# Reshaping a nanobody against a DUF433 protein

The nanobody covers a largely helical surface of a DUF433 domain-containing protein from Chloroflexota. Tyrosines, alanines and charged side chains line this surface, beside strands that contribute leucine and isoleucine.

Target sequence: MGASTMLGMPAAVDVPLRTEDGVIRVGRSRVTLDAVIADFHGGASPEEIARHYSALHVSDVYLVIGYYLRNQADIDAYIDAQERLAADARRRYEADHPNDPLRERLIAALAEKRNPGG

Starting nanobody: QVQLQESGGGLVQAGGSLRLSCAASERISGVLAYGWFRQGPGKEREFAAAIQLIPGTTYYADSVKGRFTISRDNDKNTVYLQMNSLKPDDTAVYYCAAGRILDEPALRIPEAYDYWGQGTQVTVSS

This is the structural model for those sequences.
């Protein structure tokens, strides 16, 4: 950062997002962009989000939410891509481990919910 | 089906500047990155610059770093490549590309991109 930037014009406010191995995280924390946006859609204020994730500074949450509101289509596409990647990884794991006892219990539990009392 | 269209190429003297544009015919669902690639005479297509749309991080080939700037106009589905301090070695057909790319190594690989333009010629005379 040059001294002329500090003296002549205000420094641009960077969005506190970083990408590591294809995952976008907030500030210096391990909290994902996905988690913050999910809480926002659930109706949480930035202050509530910062209380929920103690590693976040509320100023960073405000910046992230503001950035999201100006870039909704792009961020929604990012979140969708992450969800597809996770679903693909699950399918590959299940294909390689077809008799996983935990998987069978989950499938049975889901079937019970669909046919209650029946 | 979706077309990328480059414009802004031409002939320029060494030391000059050009601004390339890449317009998508419509917003491409699921695209996470745009890239610029170039192909000089007798060479293979090589990476020049890329932008991840979120959070807007830019990446450059060493040969163009500091001289080229990739940017995006959110309102027009248009990506730009500002090329300053042009050198004869920058002479190439420049291609715009778009794809669903989450990580940096893939941004530099032409095969990772799903959509391509037809290219625009940049010629730098000395």
């Amino acid at each position: 950062m040059g001294a002329s930037t500090m003296l002549g014009m205000p420094a641009a406010v960077d969005v506190p997002l970083r990408t590591e191995d294809g995952v976008i995280r907030v500030g210096r924390s391990r909290v994902t962009l996905d988690a913050v946006i999910a809480d926002f859609h659930g109706g949480a204020s930035p202050e509530e989000i910062a209380r929920h994730y103690s590693a976040l500074h509320v100023s960073d949450v405000y910046l992230v939410i503001g950035y999201y509101l100006r870039n909704q289509a792009d961020i929604d596409a990012y979140i969708d891509a992450q969800e597809r990647l996770a679903a693909d990884a699950r399918r590959r794991y299940e294909a390689d481990h077809p008799n996983d006892p935990l998987r069978e219990r989950l499938i049975a539990a889901l079937a019970e919910k669909r046919n209650p009392g029946g | 089906q979706v077309q990328l269209q480059e414009s802004g190429g031409g002939l320029v003297q060494a030391g000059g500047s050009l601004r390339l544009s890449c317009a998508a015919s419509e917003r491409i669902s699921g695209v996470l990155a745009y890239g610029w690639f170039r192909q000089g005479p007798g060479k293979e297509r090589e990476f020049a610059a890329a932008i991840q749309l979120i959070p807007g991080t830019t990446y450059y080939a060493d040969s163009v770093k500091g001289r080229f700037t990739i940017s995006r106009d959110n309102d027009k589905n248009t990506v730009y490549l500002q090329m300053n301090s042009l050198k004869p070695d920058d002479t190439a057909v420049y291609y715009c590309a778009a794809g669903r790319i989450l990580d940096e190594p893939a941004l530099r690989i032409p095969e990772a991109y799903d959509y391509w333009g037809q290219g625009t010629q940049v010629t730098v005379s000395s």

All structures and changes in binding here come from computation, not measurement. Numbering runs sequentially along each chain, without an antibody scheme. Every substitution is made in the nanobody, on the parent sequence, meaning the best design so far.

## The loops around target D74 and Y78

The first variant is R27->I + L53->I + D103->W. In CDR1, R27 touches target A73 and forms a salt bridge with target D74, which L53 of CDR2 also contacts. D103 of CDR3 grazes target G22. Computationally, this variant binds far less favorably than the parent sequence. No reliable complex emerges, so the lost charge pair is only a possible cause.

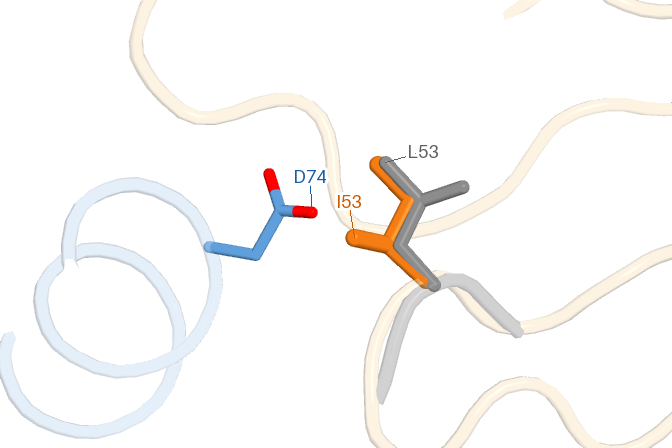
L53->I is overlaid on the parent pose near target D74, with the old side chain gray, the new one orange and the target blue. Here and below, any dashes link polar atoms that lie close in one sampled model; some don't hold up in repeat predictions, and the text doesn't count them.

In R27->Y + L32->N + I54->K, R27 changes alongside L32, which rests on target A77 and Y78, and I54, which nestles among target I24, Y67, D74 and I75. Against the target, the variant is predicted to perform far worse than its parent. Its placement is uncertain, but polar side chains plausibly suit these mostly nonpolar contacts poorly.

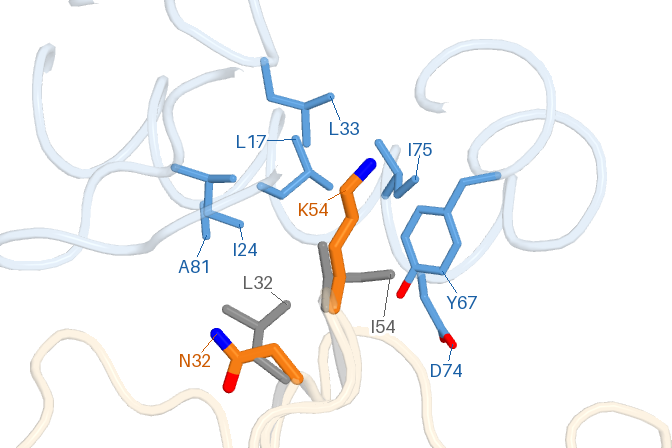
I54->K and L32->N are overlaid on the parent pose near target I24, Y67, D74 and I75.

G56->S alters a CDR2 glycine that just brushes target Y67. The variant is expected to lose affinity and has no dependable pose. Perhaps the loop needs a backbone shape that glycine adopts easily, or lacks room for a side chain.

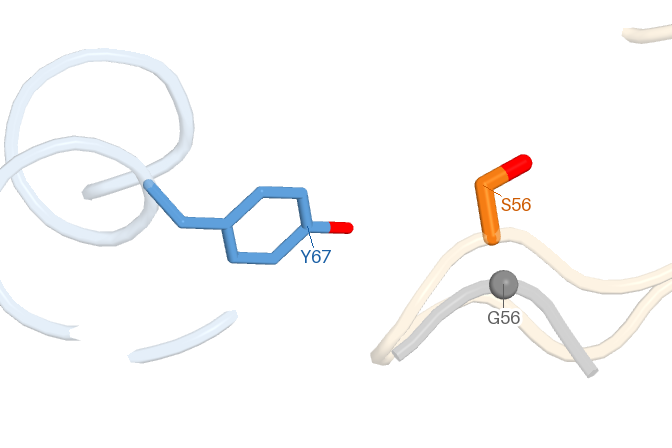
G56->S is shown beside target Y67.

R27->E + L32->G + D103->N revisits the residues facing target D74, Y78 and G22, respectively. Modelled binding deteriorates sharply versus the parent sequence. The new contacts are unresolved, though glutamate could repel target D74, and glycine offers no side chain for packing.

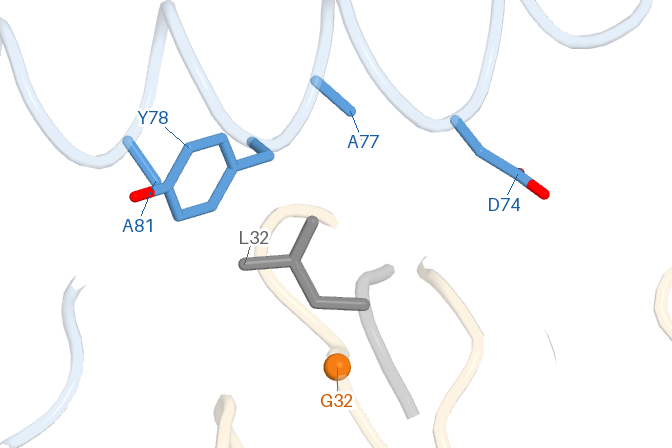
L32->G is shown with target D74, A77, Y78 and A81.

P55->G + L102->F + D103->Y spans CDR2 and CDR3. P55 touches target L17 and makes a backbone hydrogen bond to target Y67, L102 lies against target Y78, and D103 borders target G22. Introduce these substitutions and you get a steep decline in predicted binding. With no trustworthy pose, a loosened CDR2 and crowding by aromatic rings remain guesses.

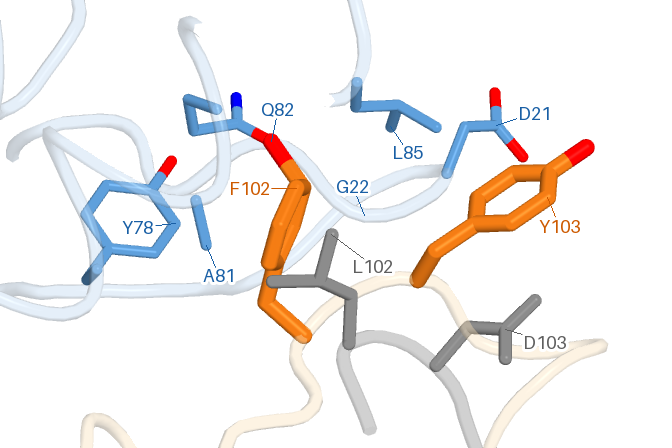
L102->F and D103->Y appear near target D21, G22, Y78 and Q82.

R27->H + L102->A + D103->E replaces the arginine paired with target D74, the leucine on target Y78 and the aspartate near target G22. It seems from the modelling that this variant binds less strongly than its parent. It cannot be placed securely, but mostly neutral histidine and small alanine may weaken the charge pairing and packing.

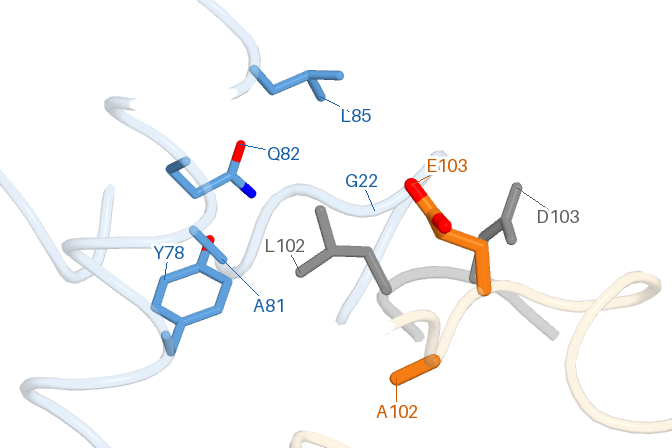
D103->E and L102->A are overlaid on the parent pose near target G22, Y78, A81 and Q82.

## The nonpolar patch and the adjoining helix

L32->M + I54->L + G56->E changes the leucine on target A77 and Y78, the isoleucine by target I24 and I75, and the glycine near target Y67. In computation, it compares very unfavorably with the parent sequence and finds no convincing pose. Losing G56 may again matter, although the two conservative swaps could also spoil the fit.

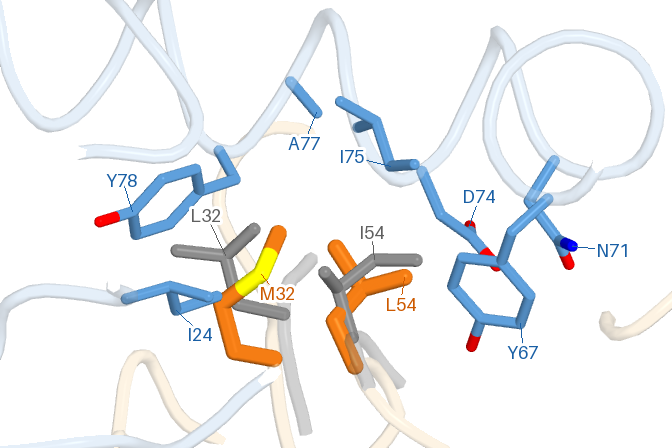
I54->L and L32->M appear with target I24, Y67, I75, A77 and Y78.

I54->V + P55->L + R100->E alters the CDR2 residues on target I24 and L17, plus a CDR3 arginine lying against the like-charged target R84. The variant is predicted to perform better than its parent and becomes the parent sequence.

V54 contacts target I24 and Y78 and makes a backbone hydrogen bond to target Y67, while L55 spreads across target L17, R18 and Y67. E100 touches target A81 and forms a salt bridge with target R84. Turning repulsion into attraction probably helps, as may leucine's broader packing, but their effects cannot be separated.

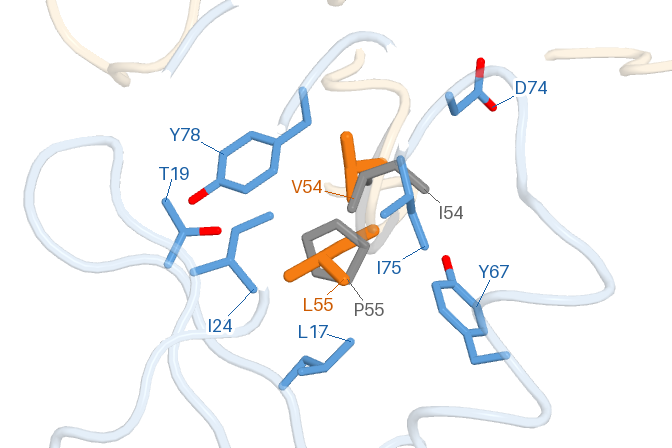
I54->V and P55->L appear among target L17, I24, Y67 and Y78.

In R27->S + L32->M + L53->F, the outgoing arginine pairs with target D74 and hydrogen-bonds to the backbone of target A73. L32 covers target A77 and Y78, and L53 scarcely reaches target D74. The variant is expected to lose affinity relative to its parent.

S27 makes no lasting contact, M32 shifts to target Y78 and A81, and F53 leans on target D74. Binder L55 also loses contact with target Y67. A nonpolar ring against aspartate is probably poor compensation for a salt bridge.

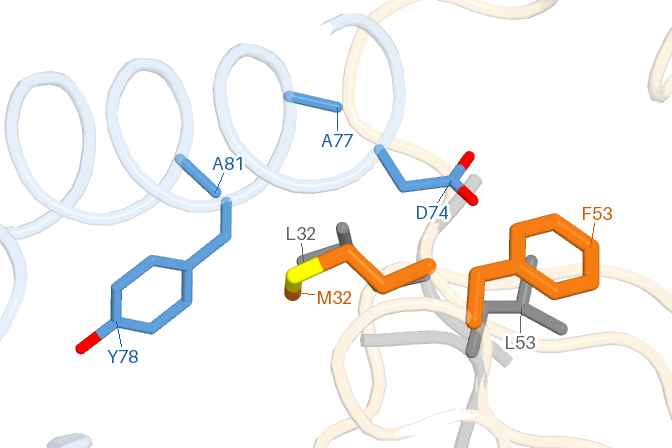
L32->M and L53->F are shown with target D74, A77, Y78 and A81.

L32->N + L53->G + L55->I replaces the leucines that meet target Y78, skim target D74 and cover target L17, respectively. Computed binding falls far below that of the parent sequence, leaving no reliable pose. Reduced nonpolar surface may contribute, as may isoleucine's branching close to the backbone.

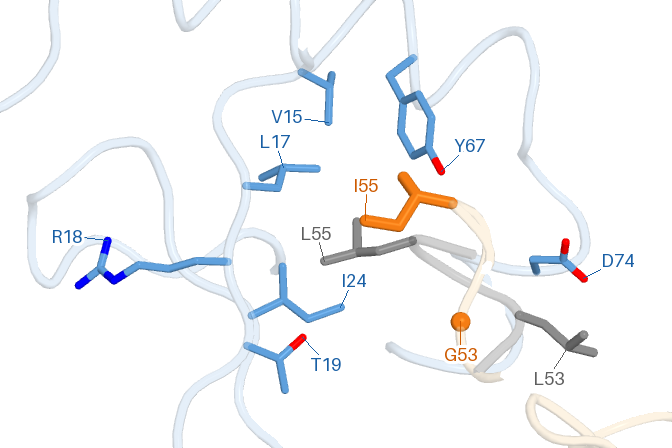
L55->I and L53->G are overlaid on the parent pose near target L17, R18, Y67 and D74.

## The rim near target T19 and the contacts it borders

T57->D + E104->P + R108->P changes one CDR2 and two CDR3 residues, none in steady contact with the target. Make these substitutions and predicted binding improves, so all three are carried forward.

D57 hydrogen-bonds to target T19, P104 grazes target G22, and P108 has no persistent partner. Binder V54 gains packing against target D74 and I75. The prolines may hold CDR3 in a useful shape, though no substitution is tested alone.

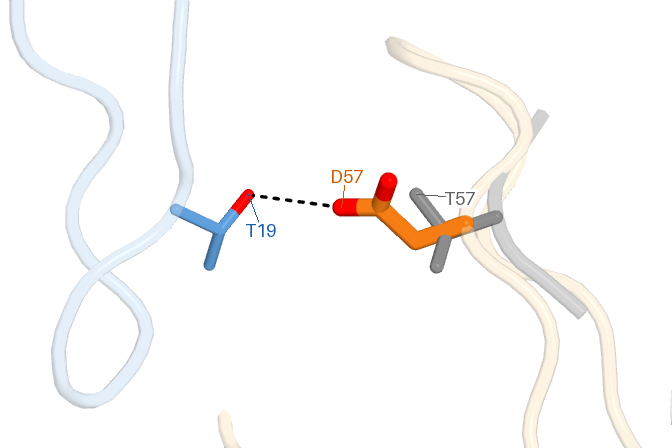
T57->D is shown beside target T19.

Next is L55->Q + L102->F + D103->N. Here L55 covers target L17, R18 and I24, L102 meets target Y78, A81 and Q82, and D103 skims target D21 and G22. The modelled variant seems to bind far less strongly than its parent. Its contacts are uncertain, but glutamine may be too polar for the strand surface, and phenylalanine too bulky against the helix.

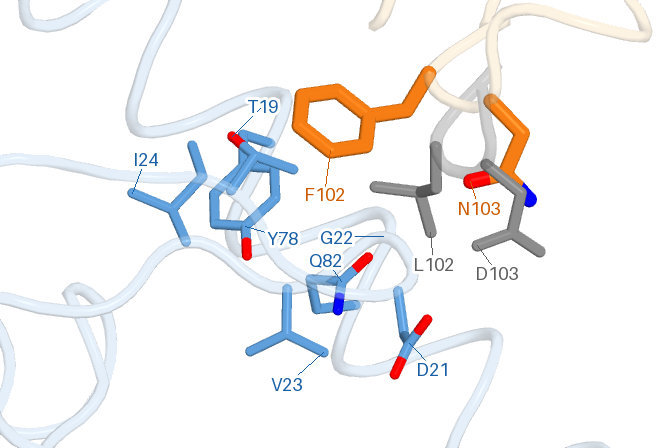
L102->F and D103->N appear near target D21, G22, Y78 and Q82.

In V31->F + V54->Y + E100->D, V31 of CDR1 lightly touches target A77, V54 sits among target I24, D74, I75 and Y78, and E100 pairs with target R84. Computationally, the variant binds much less favorably than its parent, with no settled pose. Tyrosine may overfill the space valine occupies, and the shorter aspartate may struggle to reach its partner.

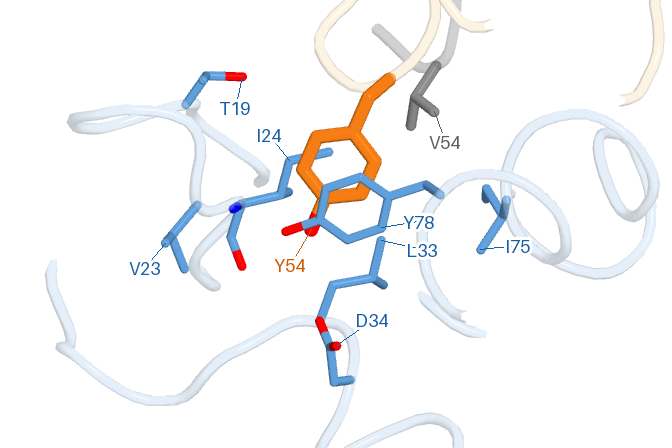
V54->Y is overlaid on the parent pose among target I24, L33, I75 and Y78.

Q52->M replaces a CDR2 glutamine with no stable target contact. The variant performs better than its parent in the predictions and becomes the parent sequence. M52 has no stable contact either, so contacts do not explain the gain.

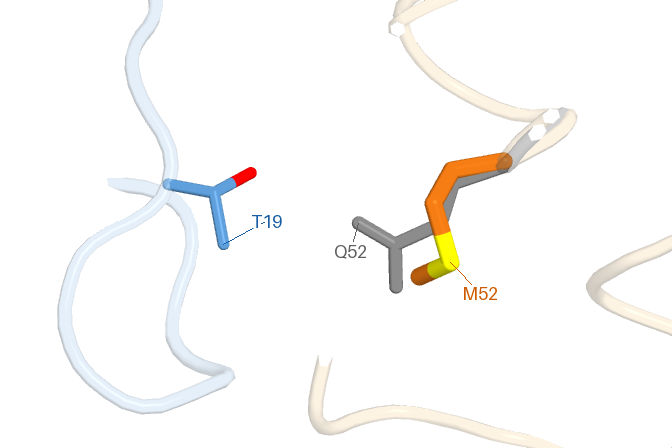
Q52->M is shown with target T19.

S29->P changes a CDR1 serine that has no regular partner on the target. The variant is expected to keep about the same affinity, and the parent sequence stays. P29 likewise forms no lasting contact, which may explain the tolerance.

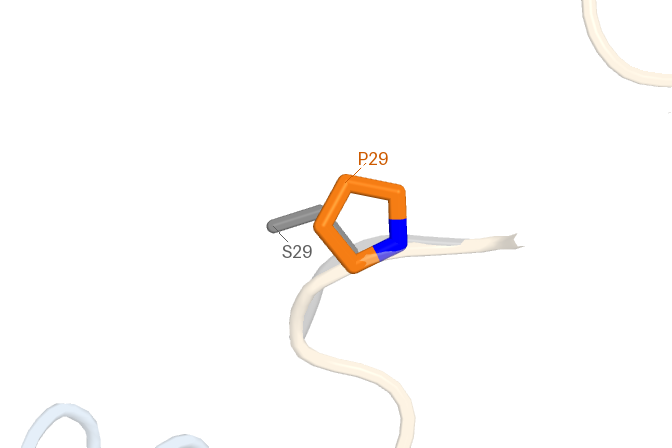
S29->P is shown with the parent overlaid on the new pose and no target residue close enough to draw.

## The whole interface

The best design carries Q52->M + I54->V + P55->L + T57->D + R100->E + E104->P + R108->P. Its interface is modelled with confidence, and its predicted binding is far better than that of the starting nanobody.

Final sequence: QVQLQESGGGLVQAGGSLRLSCAASERISGVLAYGWFRQGPGKEREFAAAIMLVLGDTYYADSVKGRFTISRDNDKNTVYLQMNSLKPDDTAVYYCAAGEILDPPALPIPEAYDYWGQGTQVTVSS

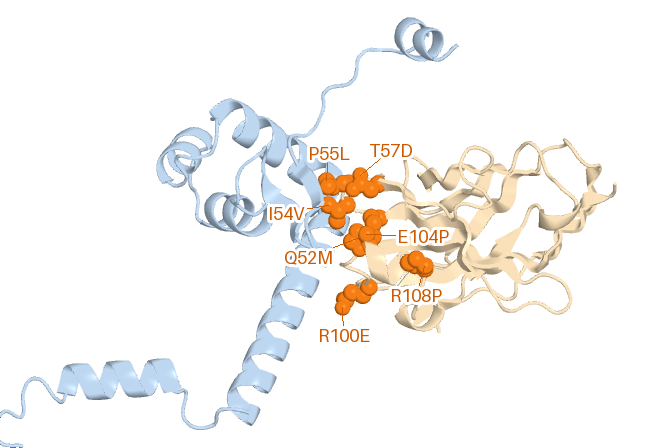
The final complex shows the target in pale blue, the binder in pale orange and the changed side chains as orange spheres.

The predictions favor aliphatic side chains at the center: binder V54 among target I24, I75 and Y78, L55 across target L17, R18 and Y67, and binder L32 and L102 against target Y78. They favor complementary charges around these, with binder R27 and framework R72 and K76 pairing with target D74, and binder E100 with target R84.

At the rim, they favor methionine at binder position 52 and, as a group, D57, P104 and P108. In the final model, P104 rather than D57 contacts target T19, and binder D103 hydrogen-bonds to the backbone of target G22.

The predictions argue against replacing binder R27 or G56, making the central residues polar, or putting aromatic rings at binder positions 54 and 102. Apart from G56->S, these cautions rest on combined substitutions, so the cost of each remains uncertain.